A histidine stood at the start of a helix, just beyond a strand and a short loop, in the surface examined here. It belonged to the target, an HTH marR-type domain-containing protein from Bacteroidales, and the binder was a nanobody. Every structure and binding effect described was computed, and none was measured. Residues were numbered sequentially along each chain, not by an antibody scheme.

Target sequence: MKTICAMRDVFKAMGNFETAFEKMYQITLNEAMILCALKEASEKVTATNLSKQTELSPSHTSKMLRILEEKGLIVRSLGSEDRRQMYFHLTHTGKQRVNELELDKVEIPDLLKPLFK

Starting nanobody: EVQLQASGGGLVQAGGSLRLSCAASRSISSSVELGWYRQAPGKQRELVASINSRGIIYYPDSVKGRFAISRDNAENTVYLQMNSLKPEDTAVYYCNTQSPDAKDFWGQGTQVTVSS

Here is the predicted structure of the unmutated complex.
Amino acid sequence: MKTICAMRDVFKAMGNFETAFEKMYQITLNEAMILCALKEASEKVTATNLSKQTELSPSHTSKMLRILEEKGLIVRSLGSEDRRQMYFHLTHTGKQRVNELELDKVEIPDLLKPLFK
Amino acid sequence: EVQLQASGGGLVQAGGSLRLSCAASRSISSSVELGWYRQAPGKQRELVASINSRGIIYYPDSVKGRFAISRDNAENTVYLQMNSLKPEDTAVYYCNTQSPDAKDFWGQGTQVTVSS
């Protein structure tokens, strides 16, 4: 029971962080994780790559990609060798938004602060 | 594939206004993103305004509230209205389009000089 109670506190702290993050940036934390993964990629990136990197389900990843595309932050293209393979790229606006996220403006919950130096 | 001509630059006093135009040689309706960038001497090119195919607009904080991007699909032209100009806005301004396959097309720059 002590472990379950501590884990509940961690979930609550993460929920508070996610709410503050969304209020600050007007995108969800999961959307931001996808943008960061695209910024750091050296090659073309597929939805499968993003699902693995973010540990989101394939269906959740596809939903986030659609939302980001509707927001104008990413664009998709077909591969030349495998025409069923969709690749994703940041737009210039998307690159700018990722750079803005790195400003560390969202307060870290006290419970989680020891995880950050 | 798409040729862009930017115009409307010039010398203006601080607090003044300018309107830049960027005419495209072909329809801009297929573009994923249209944008205005600027580059001051010794600095990297930076985005100052963008508009996507769904009409979603972005401005960085440095120009928000002073600059306005718009498009005229009938004239294949994108505009940048620049108000309350400051000396730090002095730069060469470029327009850009991005195709669905992430290819960039850049116009020639137009010089904007803001005197104090």

The first mutant combined S29->P in CDR1, N52->S in CDR2 and Q98->Y in CDR3 of the nanobody. The starting design, which served as the baseline, had no reliable pose from which to read contacts. Predicted affinity fell. The mutant also lacked a credible pose, leaving the loss unexplained.

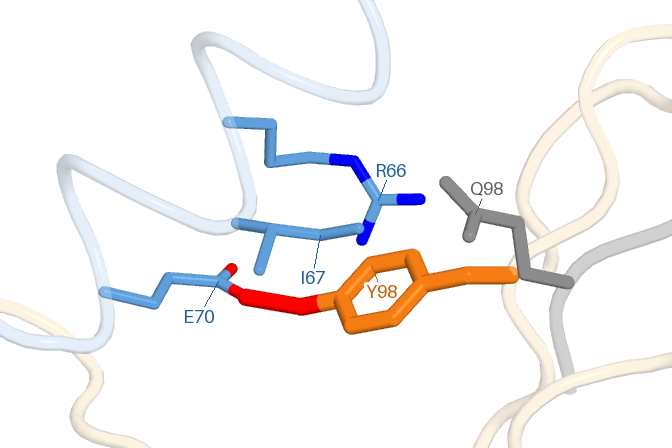
Q98->Y near target R66, I67 and E70, with the old binder laid onto the new pose (old side chain gray, new orange, target residues blue). The close-ups each come from a single predicted structure, whose polar contacts are dashed; a bond that most other predictions lack is treated as absent in the text.

The second mutant paired Q98->Y with S99->T in CDR3 and I56->A in CDR2, all at positions without established contacts. Predicted binding was stronger, and this became the baseline. A pose emerged in which Y98 hydrogen-bonded to target H89 and lay against H89, T91 and H92. A56 grazed target E70 and K71, while T99 made no lasting contact. An aromatic ring plausibly suited the histidine-flanked patch, although no single mutation could be credited.

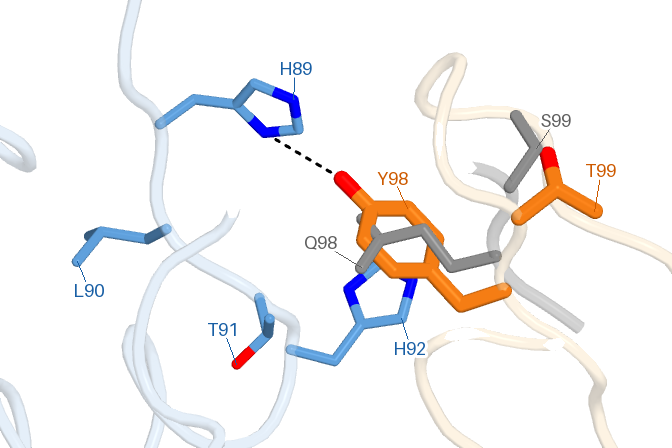
Q98->Y and S99->T with target H89, L90, T91 and H92.

Next, N52->S alone shortened a CDR2 side chain that rested on target G72. The calculation favored it, and it was carried forward. S52 only brushed G72, so a smaller residue may have fitted more easily beside this loop.

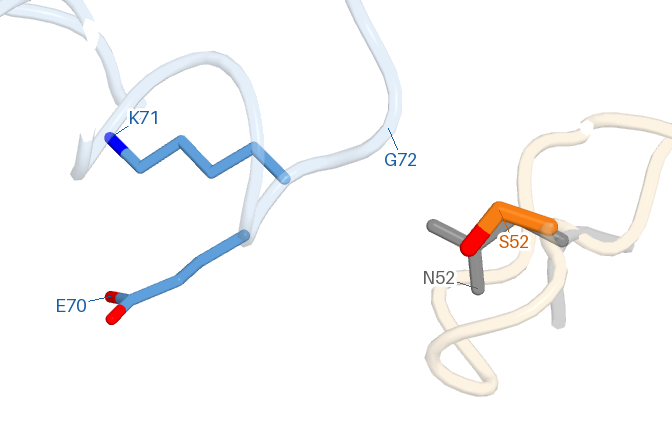
N52->S with target E70, K71 and G72.

V32->A trimmed a CDR1 valine that packed against target V75. Predicted affinity fell. The alanine made no steady contact, suggesting that a useful hydrophobic contact had been lost in this background.

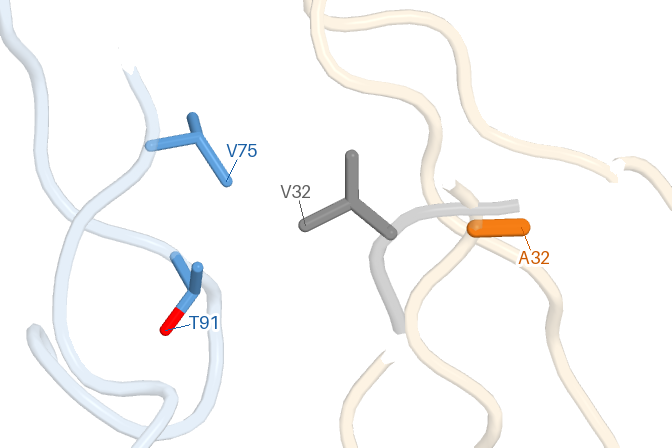
V32->A with target V75 and T91.

V32->A was then joined by S29->P and Y98->L. S29 had no steady partner, whereas Y98 hydrogen-bonded to target H89 and the L90 backbone and packed on T91 and H92. Predicted binding was much weaker, with no dependable pose. Leucine offered neither a flat ring nor a hydroxyl, but its share of the loss was unknown.

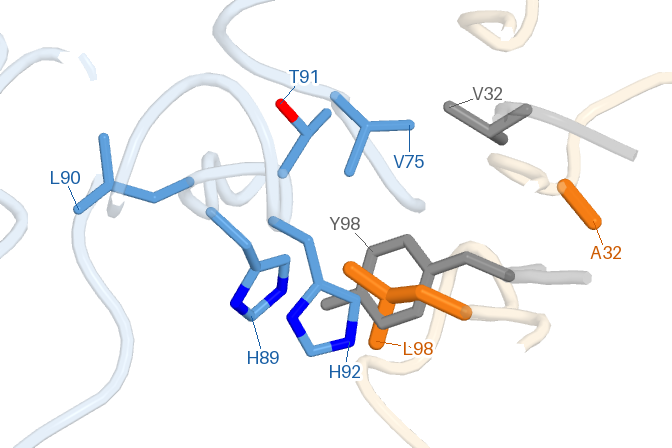
Y98->L and V32->A with target V75 and H89 to H92.

Another mutant carried V32->P, Y58->K and P100->R. Besides the V32 contact, this altered CDR2 residue Y58, which lay along target T93, Q96, R97 and E100 and hydrogen-bonded to E100, and CDR3 residue P100, which skimmed target V75, S77 and H89. The calculation strongly disfavored it, and the pose became uncertain. Loss of the ring or a backbone constrained by the new proline could have contributed.

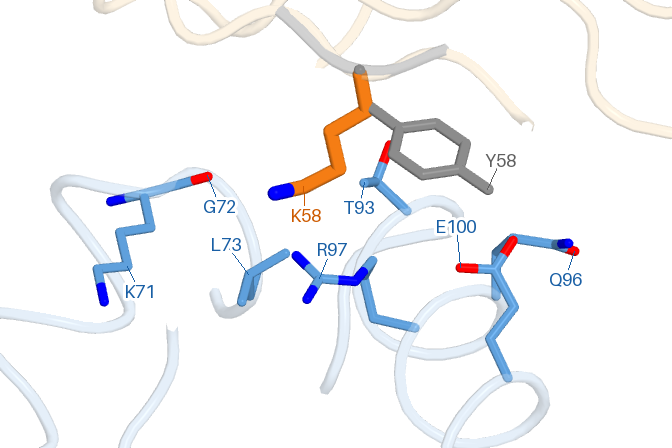
Y58->K laid onto the earlier pose, with target residues including T93, Q96, R97 and E100.

Y98->F removed only the hydroxyl of the tyrosine that bonded to target H89 and L90. Predicted affinity was essentially unchanged, and the baseline kept its tyrosine. F98 packed on H89, T91 and H92 without those hydrogen bonds, implying that the ring mattered more than the hydroxyl.

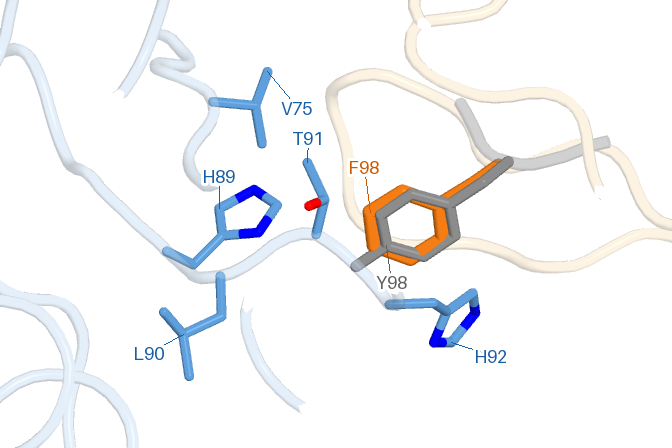
Y98->F with target V75 and H89 to H92.

V32->I, R54->K and Y98->H together changed the residues touching target V75, E70 and the H89 to H92 patch, respectively. Predicted affinity fell sharply. No trustworthy pose remained to show which of these fairly conservative mutations was responsible.

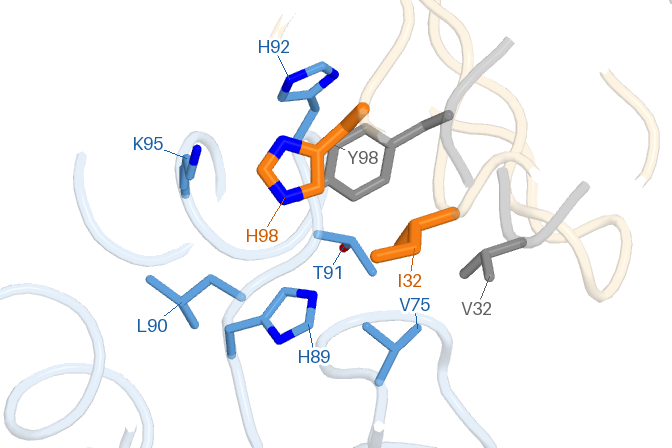
Y98->H and V32->I with target V75, H89 to H92 and K95.

A56->W enlarged the CDR2 alanine that packed against target K71. Predicted binding was far weaker. Tryptophan still touched K71, but nanobody E33 lost its packing on target H92 and its hydrogen bonds to the H92 and T93 backbone. E33 now packed on T93, and nanobody Y37 and S52 bonded to target T93 and the E70 backbone, respectively. The bulky ring probably disturbed the fit at the helix start more than these new contacts could repay.

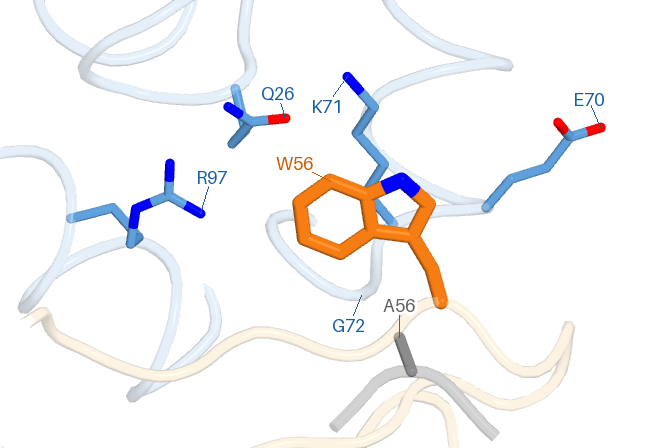
A56->W with target Q26, E70, K71, G72 and R97.

The next mutant combined S30->G, V32->A and P100->V. In CDR1, S30 had no steady contact and V32 met target V75, while P100 lightly touched the same strand. Predicted affinity rose, and all three mutations entered the baseline. G30 remained unengaged, V100 grazed target V75, R76, S77 and H89, and A32 now packed on V75. Since V32->A alone had been disfavored, the accompanying mutations may have let the loops settle so that alanine could reach the strand.

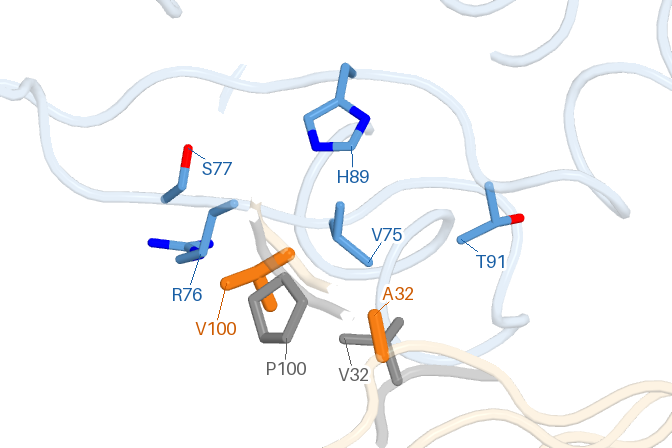
P100->V and V32->A with target V75, R76, S77, H89 and T91.

S50->Q, A56->D and Y98->K replaced a CDR2 serine hydrogen-bonded to target T93, the alanine on K71 and the ring on the histidine patch. This set was heavily disfavored by the calculation and gave no reliable pose. New charges at two packing positions may have been costly, as may the longer side chain beside T93.

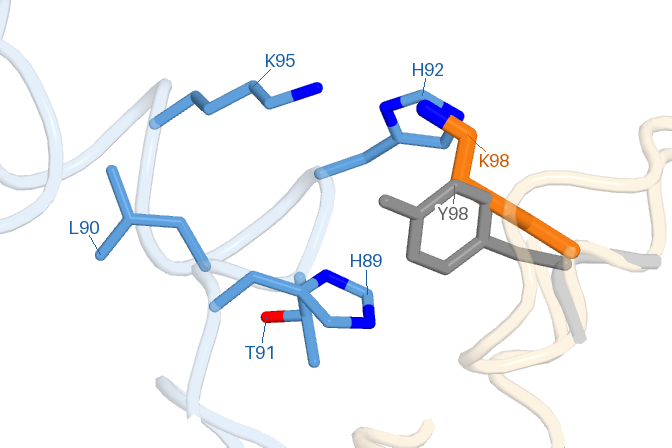
Y98->K laid onto the earlier pose, with target H89 to H92 and K95.

Y58->S and Y98->A shortened the tyrosines on the target helix and histidine patch, while D104->E lengthened a CDR3 aspartate that packed on and hydrogen-bonded to target H92. Predicted affinity dropped steeply, and no convincing pose was found. Removing both rings was a likely, though untested, cause.

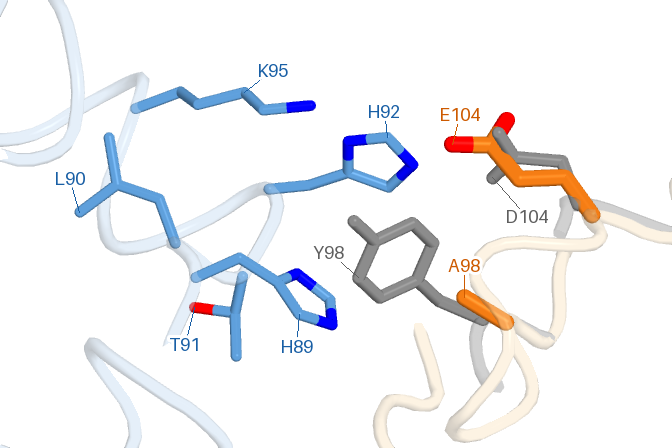
Y98->A and D104->E laid onto the earlier pose, with target H89 to H92 and K95.

Y58->E alone exchanged the ring lying on target T93, Q96 and R97, and bonded to E100, for a carboxylate. Predicted binding was much weaker. E58 kept contact with T93 and formed a salt bridge with R97, but lost Q96 and E100, and nanobody E33 lost its hydrogen bond to target T91. An exposed ion pair apparently could not replace broad ring packing, and target E100 may have repelled the new charge.

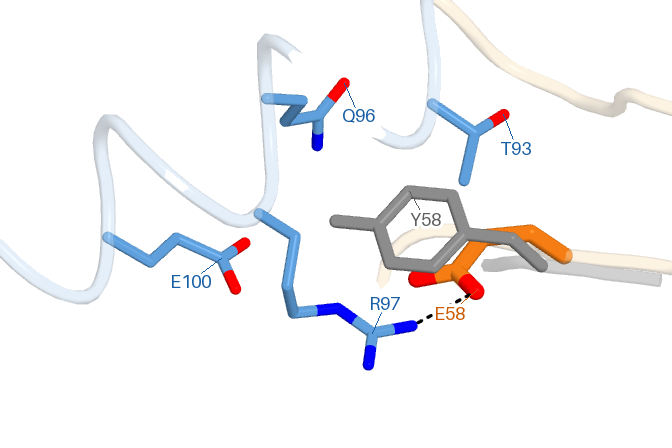
Y58->E with target T93, Q96, R97 and E100.

E33->Y replaced the CDR1 glutamate that packed on target T91 and H92 and hydrogen-bonded to T91, T93 and the backbone of H92 and T93. Predicted affinity fell. The pose shifted, with Y33 resting on target V75 and T91. Nanobody A32, L47 and S50 lost their contacts with target V75, Q96 and T93, respectively, while Y37, S53 and the R45 backbone bonded to target T93, E69 and Q96. Glutamate had probably capped the free backbone NH groups at the helix start, a role poorly suited to tyrosine.

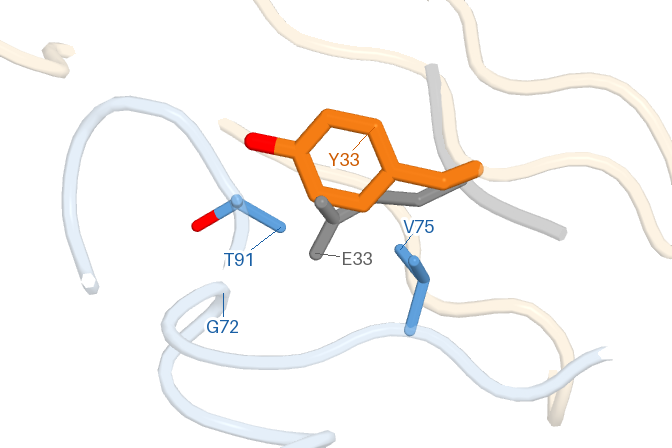
E33->Y with target G72, V75 and T91, the old binder laid onto the new pose.

R54->Y, T99->L and D104->Y were made together. In this baseline R54 formed a salt bridge with target E69, T99 grazed H89, and D104 bonded to H92. The calculation strongly disfavored the mutant, whose placement was uncertain. Losing both charged side chains may have cost their polar pairings.

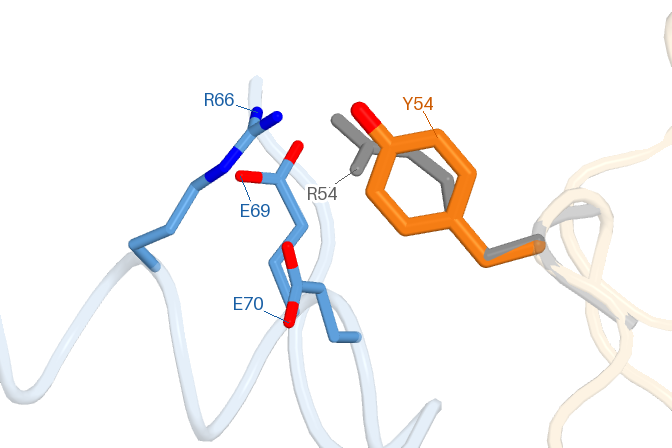
R54->Y laid onto the earlier pose, with target R66, E69 and E70.

A56->Y, Y58->W and D104->Q altered the contacts with target K71, the T93 to E100 helix face and H92, respectively. Predicted binding was far weaker, without a dependable pose. Crowding at position 56 would agree with the tryptophan result, though the other mutations could also have contributed.

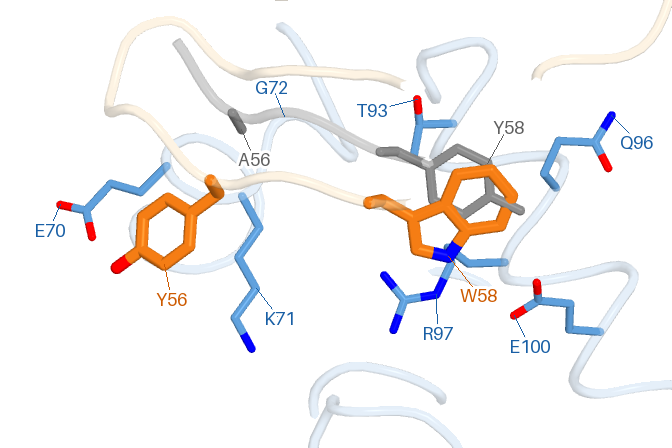
Y58->W and A56->Y with target E70 to G72, T93, Q96, R97 and E100.

S53->L, Y98->L and A102->P changed a CDR2 serine with no steady partner, the ring on the histidine patch and a CDR3 alanine packed against target H89. Predicted affinity fell greatly, and no credible pose survived. Ring loss or a stiffened CDR3 might explain this, but the effects could not be separated.

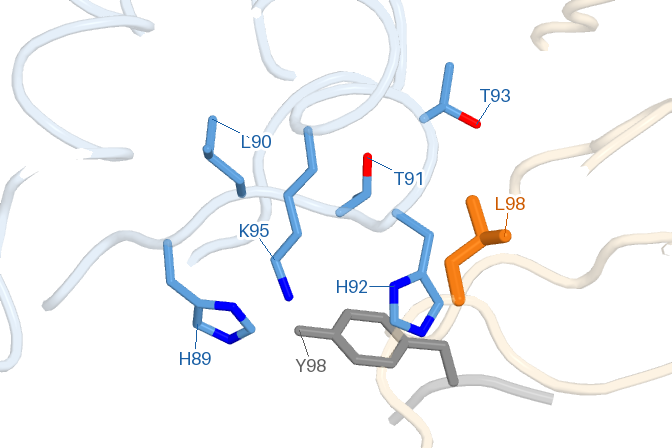
Y98->L laid onto the earlier pose, with target H89 to T93 and K95.

The best design therefore carried S30->G, V32->A, N52->S, I56->A, Q98->Y, S99->T and P100->V. Its predicted binding was far stronger than that of the start, and its interface was modelled with moderate confidence.

Final nanobody: EVQLQASGGGLVQAGGSLRLSCAASRSISGSAELGWYRQAPGKQRELVASISSRGAIYYPDSVKGRFAISRDNAENTVYLQMNSLKPEDTAVYYCNTYTVDAKDFWGQGTQVTVSS

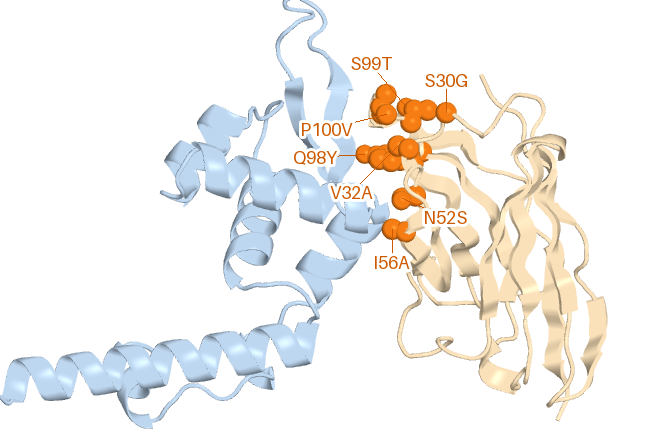
The final complex, with the target pale blue, the nanobody pale orange and side chains differing from the start as orange spheres.

Overall, the predictions favored a nanobody gripping the start of the target helix at H92 with glutamate at position 33, flanked by tyrosine at 58 along target T93 to E100 and tyrosine or phenylalanine at 98 on H89, T91 and H92. Small residues suited 52 and 56, beside target G72 and K71, while 32 appeared to need hydrophobic contact with V75. The favored model also paired nanobody S50 with target T93, R54 with E69, D104 with H92, A102 with H89 and framework L47 with T93 and Q96, although none was tested alone. The calculations argued against bulk at 56, an acid at 58 and a ring at 33, and, less directly, against giving up the six-membered ring at 98.